Researcher: What is the target?

Modeller: Phosphopantetheine adenylyltransferase from Methanosarcinaceae, an enzyme of coenzyme A biosynthesis. The site combines a loop bearing two aspartates and a phenylalanine with the neighbouring helices.

Researcher: The target sequence is: MIRVVLGGTFESLHAGHSELIREAFKIVKEAGSGVVHIGLTSDEMAASKNHSVSDYDSREKALNEFISELVKEMDLSPDSYSYMITRLDDPFGPAVVENYDYIVVSPETKAGAEKINEIRRNSGLPELNVRVVDFVLAEDTIPISTTRIYNGEIDRKGRLQKREENNPKNK

The starting design, a helical minibinder of 84 residues, is: QEERIVRRSARALEEIMFQPGEEAAYLRALIRALERRVEEFKEAGEEGSIIYKIFRRALEMVRRRLEEYERRHPDEERERRRRQ

This is the structural model for those sequences.
């Protein structure tokens, strides 16, 4: 039985988040059975962001709803998978000590996973297989991010949101 | 040898834990999380393990950072204590 871990804040679930979660469930589907463990940042951890973040219960609810639709789209047998969402109170989470086969990361968070594997190796624990999911690009070929959505630059699917100024000289 | 491994591993944890613009509230949240992990290892009888020693050292590092932050921002610390 395959065990897959990933973590994040998952504010304003956008296409980039969707692809990370999809990869975790794809690993389980390809293995025939497994468990996806999602670490969801506490409100305290999320408070360091430069923008407001929905509370933990709201983010958890959105994530459960997203996963419900995702497993239908992927035609996953109910007996072949399970998942859990647990509170993440620190940035290294359970991956540093718990048993997993895969950790799913973005290119931005790959370095953290490599340091987690350094710590695991030094502690006598098996290293995790690091699965890197490429960024999802917006229409302007820049990665989708929650900050860009909050600033009104793009929507959750990466479509540009037009915010023209009447006087360019005021830039 | 073990002490060297613990030091290197705690530094790797530090690189994961700290990002630019950290605030005292974040450091306090980290301290609480690390104290909980340390206590869990104690309750499990794992105080001799390398992973326990790594978390112990990481906790010391974060506590030191908070003390340094509070020295640089004494007005913030007085205001926080007044509210408690």
């Amino acid at each position: 039985m395959i065990r897959v871990v990933l973590g994040g804040t998952f504010e304003s679930l956008h296409a980039g988040h969707s692809e990370l979660i999809r990869e975790a469930f794809k690993i389980v589907k390809e293995a025939g059975s497994g468990v996806v463990h999602i670490g969801l940042t506490s409100d305290e951890m999320a408070a360091s962001k430069n923008h407001s973040v929905s509370d933990y219960d709201s983010r958890e609810k959105a994530l459960n709803e997203f996963i419900s639709e995702l497993v239908k789209e992927m035609d996953l047998s109910p007996d072949s998978y399970s998942y859990m969402i647990t509170r993440l109170d620190d940035p290294f989470g359970p991956a540093v000590v718990e048993n997993y086969d895969y950790i799913v990361v973005s290119p931005e968070t790959k370095a953290g996973a490599e340091k987690i594997n350094e710590i695991r190796r030094n502690s006598g624990l098996p290293e995790l297989n690091v699965r890197v999911v490429d960024f999802v690009l917006a229409e302007d070929t820049i990665p989708i991010s929650t900050t860009r959505i909050y600033n009104g630059e793009i929507d959750r699917k990466g479509r540009l949101q037009k915010r023209e100024e009447n006087n360019p000289k005021n830039k | 040898q073990e002490e060297r491994i613990v030091r290197r591993s705690a530094r790797a944890l530090e690189e994961i834990m700290f990002q630019p613009g950290e605030e005292a509230a974040y450091l306090r949240a980290l301290i609480r999380a690390l104290e909980r992990r340390v206590e869990e290892f104690k309750e499990a009888g794992e105080e001799g393990s390398i992973i326990y020693k790594i978390f112990r050292r990481a906790l010391e590092m974060v506590r030191r950072r908070l003390e340094e932050y509070e020295r640089r921002h004494p007005d913030e610390e007085r205001e926080r204590r007044r509210r408690q």

Modeller: Structures and effects here are all computed, with each outcome resting on a predicted interface rather than a measurement.

Researcher: The first trial is I16F. Is it predicted to strengthen or weaken binding?

Modeller: To weaken it greatly, so the starting design remains the running best. I16, in the binder's first helix, nestles among the target's P91, F92 and K115. With phenylalanine there is no reliable binding pose to inspect, though a rigid ring may not fit that space.

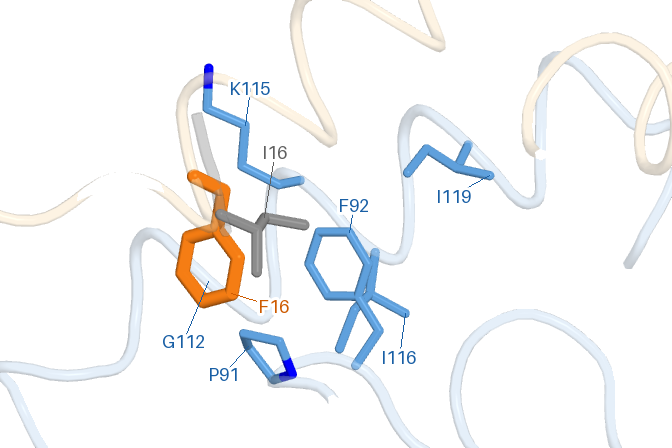
I16F near target P91, F92 and K115, with the old side chain gray, the new one orange and target residues blue. In every panel, a dashed line is a polar contact in that particular model; the discussion ignores those that don't recur across predictions.

Researcher: Does A29L strengthen predicted binding?

Modeller: Yes, and it becomes the running best. Alanine in the binder's second helix only grazes target E44, whereas leucine lies against both E44 and M45. The longer side chain probably fills a gap, with methionine as a good nonpolar partner.

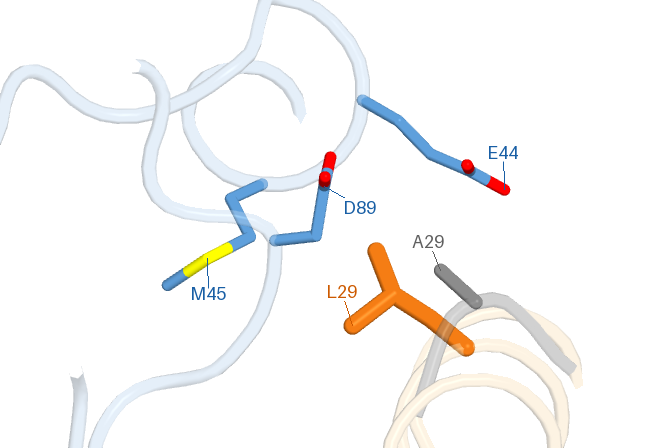
A29L with target E44, M45 and D89.

Researcher: What's the verdict on F55M?

Modeller: Unfavourable, with weaker predicted binding, so F55 stays. From the binder's third helix, its ring touches target F92 and V97. Methionine reaches only F92, and presumably covers this hydrophobic patch less well.

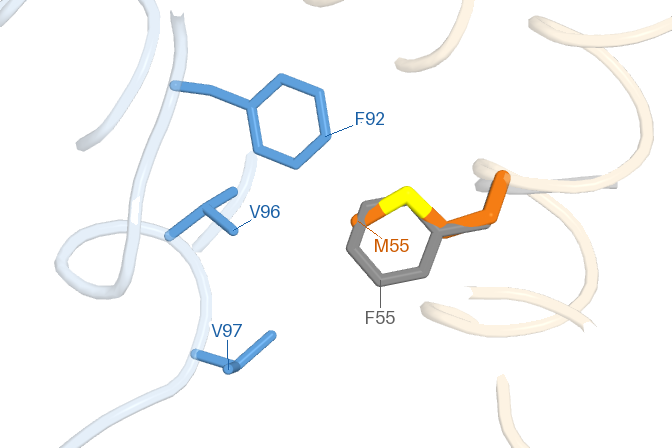
F55M with target F92, V96 and V97.

Researcher: Is R37E likely to gain or lose affinity?

Modeller: Likely to lose a great deal, and it is dropped. Binder R37, in the second helix, forms a salt bridge with target D90, rests against F92 and hydrogen-bonds to the G93 backbone. With glutamate the binder adopts a different pose, pairing E37 with target K115, close to the like-charged E118. Repulsion from D90 may disfavour the original arrangement.

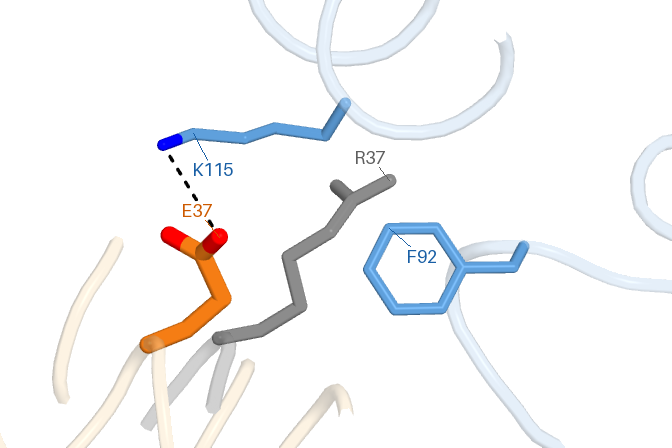
R37E with target F92 and K115, the old binder overlaid on the new pose.

Researcher: Give me a call on I16V: keep, cut or indifferent?

Modeller: Cut; predicted binding worsens. In the running best, isoleucine meets target F92, K115 and I116. Valine keeps the first two but trades I116 for G112. Being one carbon smaller, it probably underfills the space.

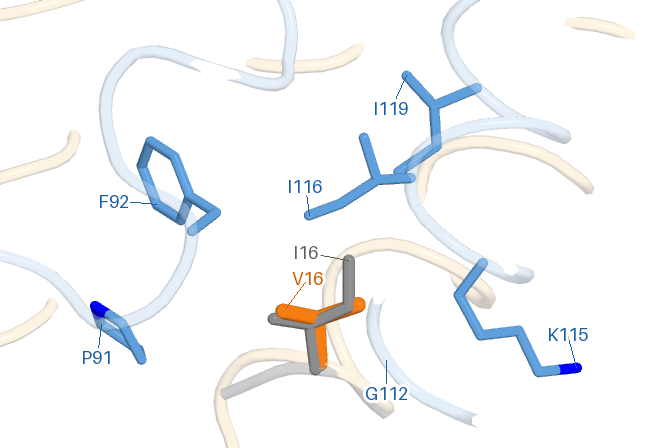
I16V with target F92, G112, K115 and I116.

Researcher: Gain, loss or no change from A33L?

Modeller: A large predicted loss, so alanine stays. Binder A33, in the second helix, sits against target D90, and leucine touches both D89 and D90. Meanwhile binder L29 loses target M45, and binder F55 shifts from V97 to V96. A branched, greasy group may sit badly against carboxylates that prefer water.

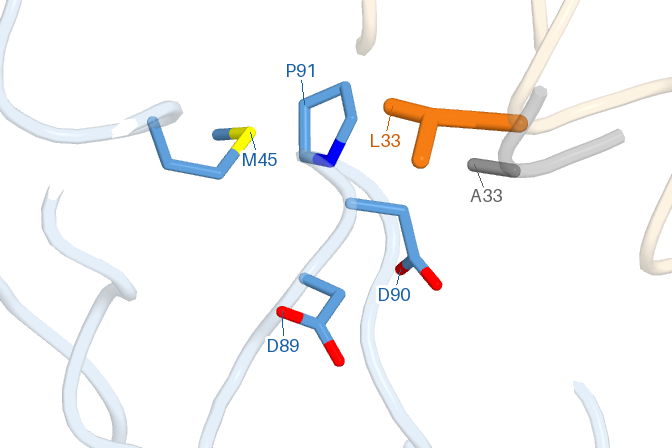
A33L with target M45, D89, D90 and P91.

Researcher: Is M17F predicted to strengthen or weaken binding?

Modeller: To weaken it, and it is set aside. Both side chains reach from the first helix to target P91 and F92, but with the ring present, binder I16 loses F92. Flexible methionine may share that surface with its neighbour more easily.

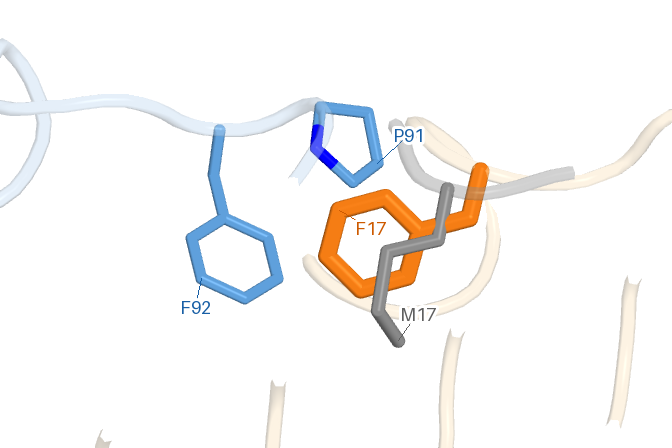
M17F with target P91 and F92.

Researcher: Does A12L strengthen binding in the prediction?

Modeller: Yes, and it joins A29L in the running best. Alanine in the first helix touches only target I119, while leucine spans K115, E118 and I119. Lysine and glutamate have nonpolar stems, which likely combine with I119 to seat the leucine. Binder I51 also picks up target S123, and binder F55 picks up V96.

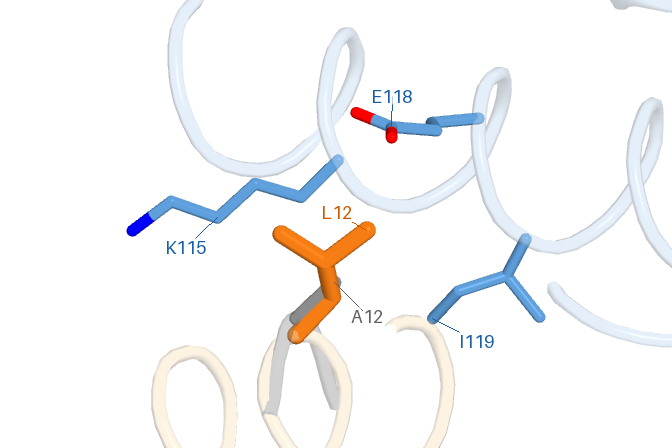
A12L with target K115, E118 and I119.

Researcher: What's the verdict on P20W?

Modeller: Favourable: predicted binding improves, and the running best is now A12L/P20W/A29L. Proline in the first helix has no lasting contact with the target. Tryptophan reaches target T41, M45, K49 and P91, and hydrogen-bonds to S48 and the M45 backbone. Its broad ring and polar NH seem to suit this mixed surface, outweighing a few contacts lost elsewhere.

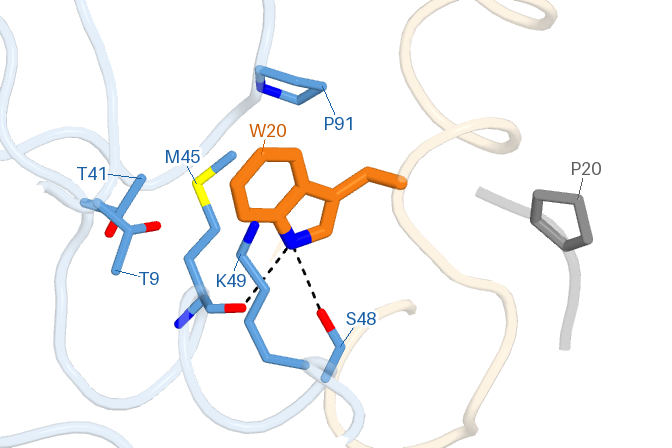
P20W with target T41, M45, S48, K49 and P91, the old binder overlaid on the new pose.

Researcher: Is F55V likely to gain or lose affinity?

Modeller: Likely to lose heavily, so F55 is retained. The ring now covers target F92, V96 and V97, whereas valine makes no persistent contact, and binder W20 loses both hydrogen bonds. Taken with methionine, this suggests that the position needs reach and breadth as well as hydrophobicity.

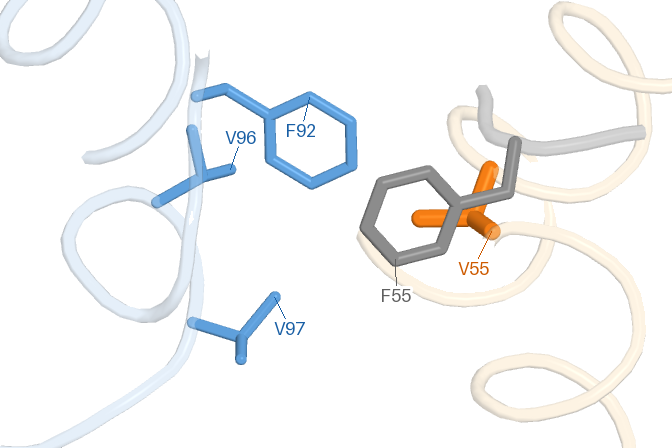
F55V with target F92, V96 and V97.

Researcher: Keep, cut or indifferent on A33E?

Modeller: Indifferent; predicted binding is flat, and alanine stays. Glutamate keeps alanine's contact with target D89 but brings negative charge close to D89 and D90. The contacts don't explain why that is tolerated. Size alone seems not to have been leucine's problem, although that trial used an earlier running best.

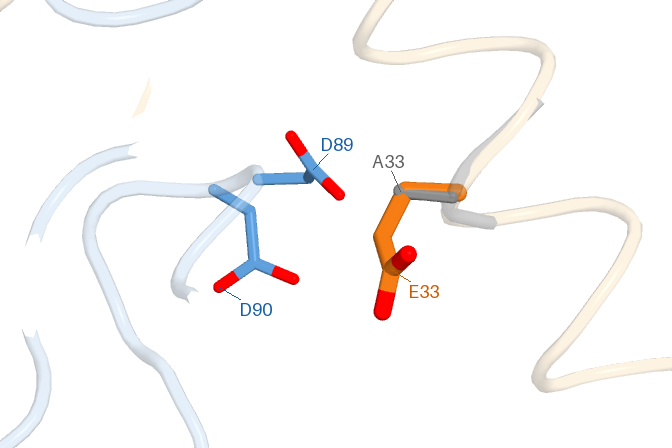
A33E with target D89 and D90.

Researcher: Gain, loss or no change from E77D?

Modeller: No predicted change, and it is not adopted. Neither residue, in the binder's fourth helix, holds a contact with the target, so shortening the side chain has little to disturb.

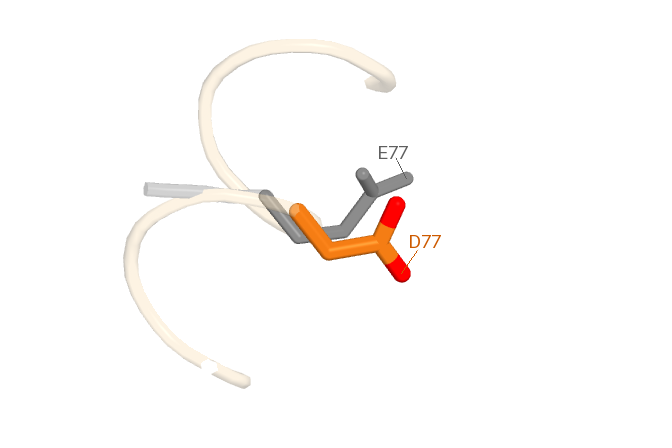
E77D, with no target residue near enough to draw.

Researcher: Is I16Y predicted to strengthen or weaken binding?

Modeller: To weaken it sharply, so isoleucine stays. Tyrosine keeps target P91 and F92, adds G112 and I116, and hydrogen-bonds to the P91 backbone. However, it gives up K115, and binder L12 and E15 lose their contact and salt bridge, respectively, with that lysine. With both aromatics faring badly and valine also worse, the space appears to favour isoleucine's size.

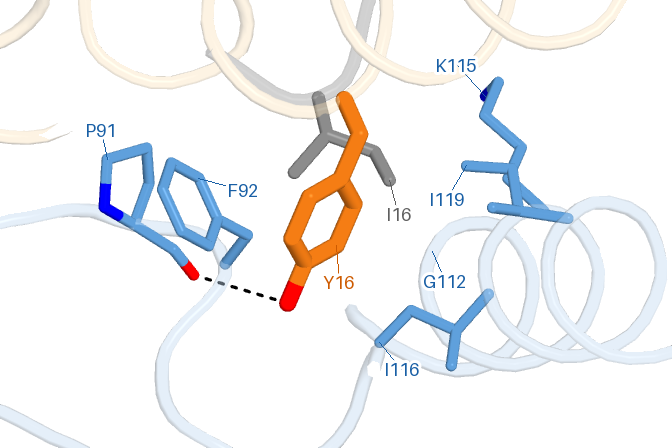
I16Y with target P91, F92, G112, K115 and I116.

Researcher: Does L13M strengthen predicted binding?

Modeller: No, it stays about the same, and leucine remains. Either residue bridges from the first helix to target F92 and I119. Binder R37 and F55 lose F92 while other contacts appear, so a similarly sized hydrophobic residue seems to serve.

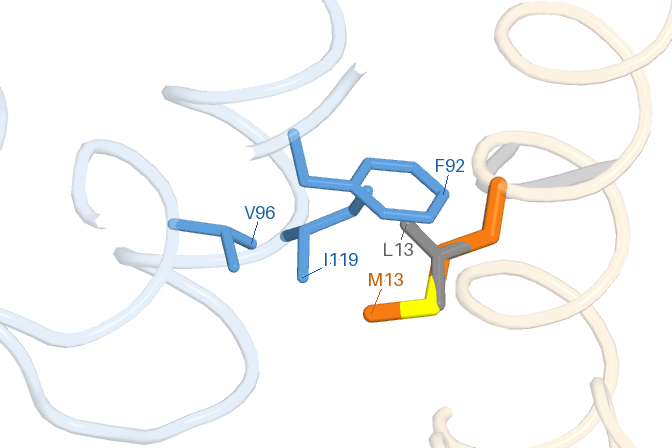
L13M with target F92, V96 and I119.

Researcher: What's the verdict on I5Q?

Modeller: Neutral in the prediction, and not carried forward. Binder I5, early in the first helix, leans on target N122, which glutamine only brushes. That peripheral contact apparently contributes little.

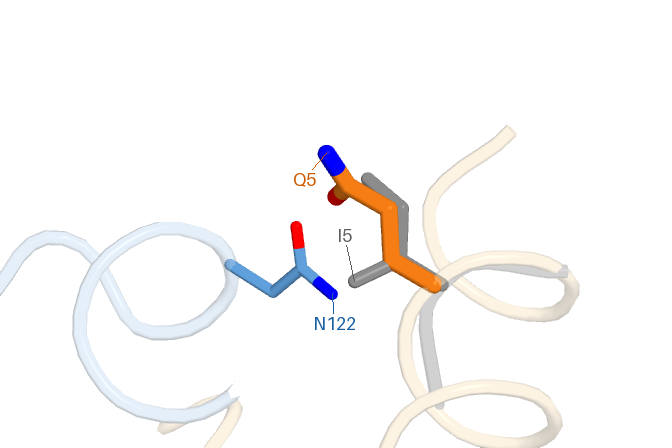
I5Q with target N122.

Researcher: Is R37K likely to gain or lose affinity?

Modeller: Likely neither, and arginine stays. Lysine still touches target F92 but lacks the D90 salt bridge and the G93 hydrogen bond. Those bonds therefore look dispensable, which suggests that glutamate's trouble was its negative charge.

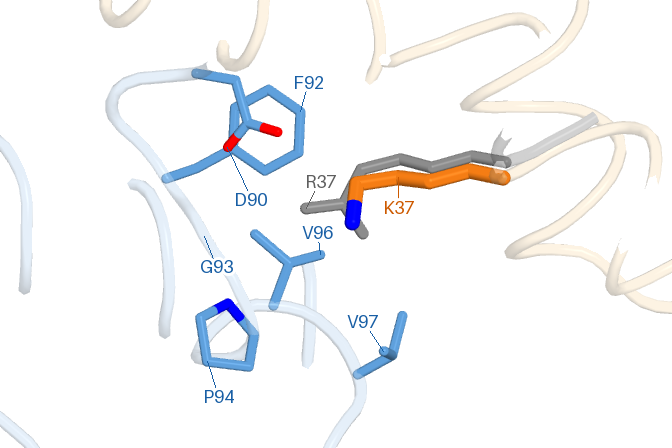
R37K with target D90, F92 and G93.

Researcher: Your call on I5K: keep, cut or indifferent?

Modeller: Indifferent; predicted binding holds level, and the running best is unchanged. Lysine lies against target N122 as isoleucine does. This edge position seems to accept nonpolar, polar and positive side chains alike.

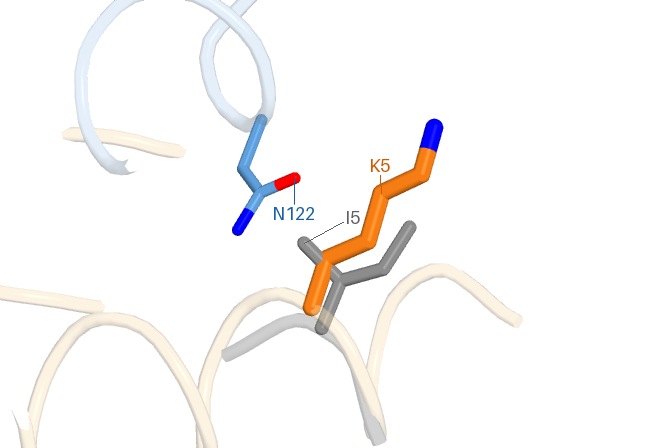
I5K with target N122.

Researcher: Gain, loss or no change from R8A?

Modeller: No predicted change, so R8 stays. Alanine removes the salt bridge from the first helix to target E118 and puts nothing in its place. Such pairs often add little when water can satisfy both charges, which may apply here.

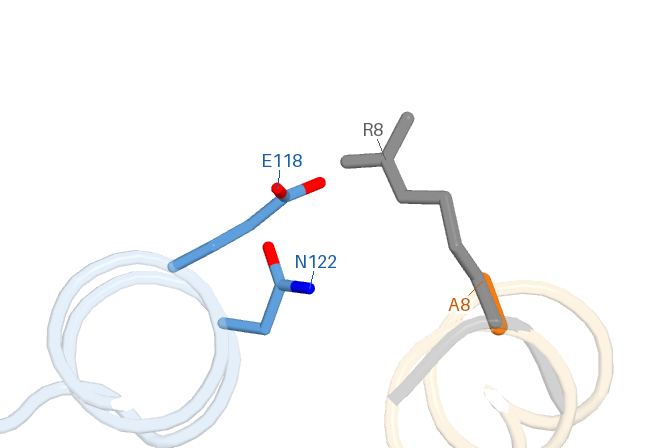
R8A with target E118 and N122.

Researcher: Which design is best overall?

Modeller: A12L/P20W/A29L, which has a confidently modelled interface and is predicted to bind far better than the start. Its sequence is: QEERIVRRSARLLEEIMFQWGEEAAYLRLLIRALERRVEEFKEAGEEGSIIYKIFRRALEMVRRRLEEYERRHPDEERERRRRQ

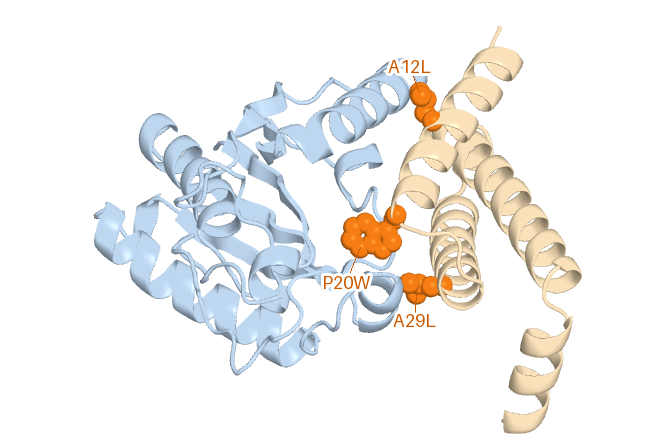
The final complex, with the target pale blue, the binder pale orange and the A12L, P20W and A29L side chains as orange spheres.

Researcher: What does this target want from a binder?

Modeller: The predictions favour well-fitted hydrophobic side chains around target F92: isoleucine at binder position 16, phenylalanine at 55, methionine over phenylalanine at 17, and leucine or methionine at 13. They also favour extending that core, with leucine at 12 against the target's K115, E118 and I119, and tryptophan at 20 and leucine at 29 around its M45.

Near the target's acidic loop, binder position 37 does well with arginine or lysine, and 33 with alanine or glutamate. Positions 5, 8 and 77 tolerate the mutations tried. The predictions argue against aromatics or valine at 16, methionine or valine at 55, leucine at 33 and glutamate at 37.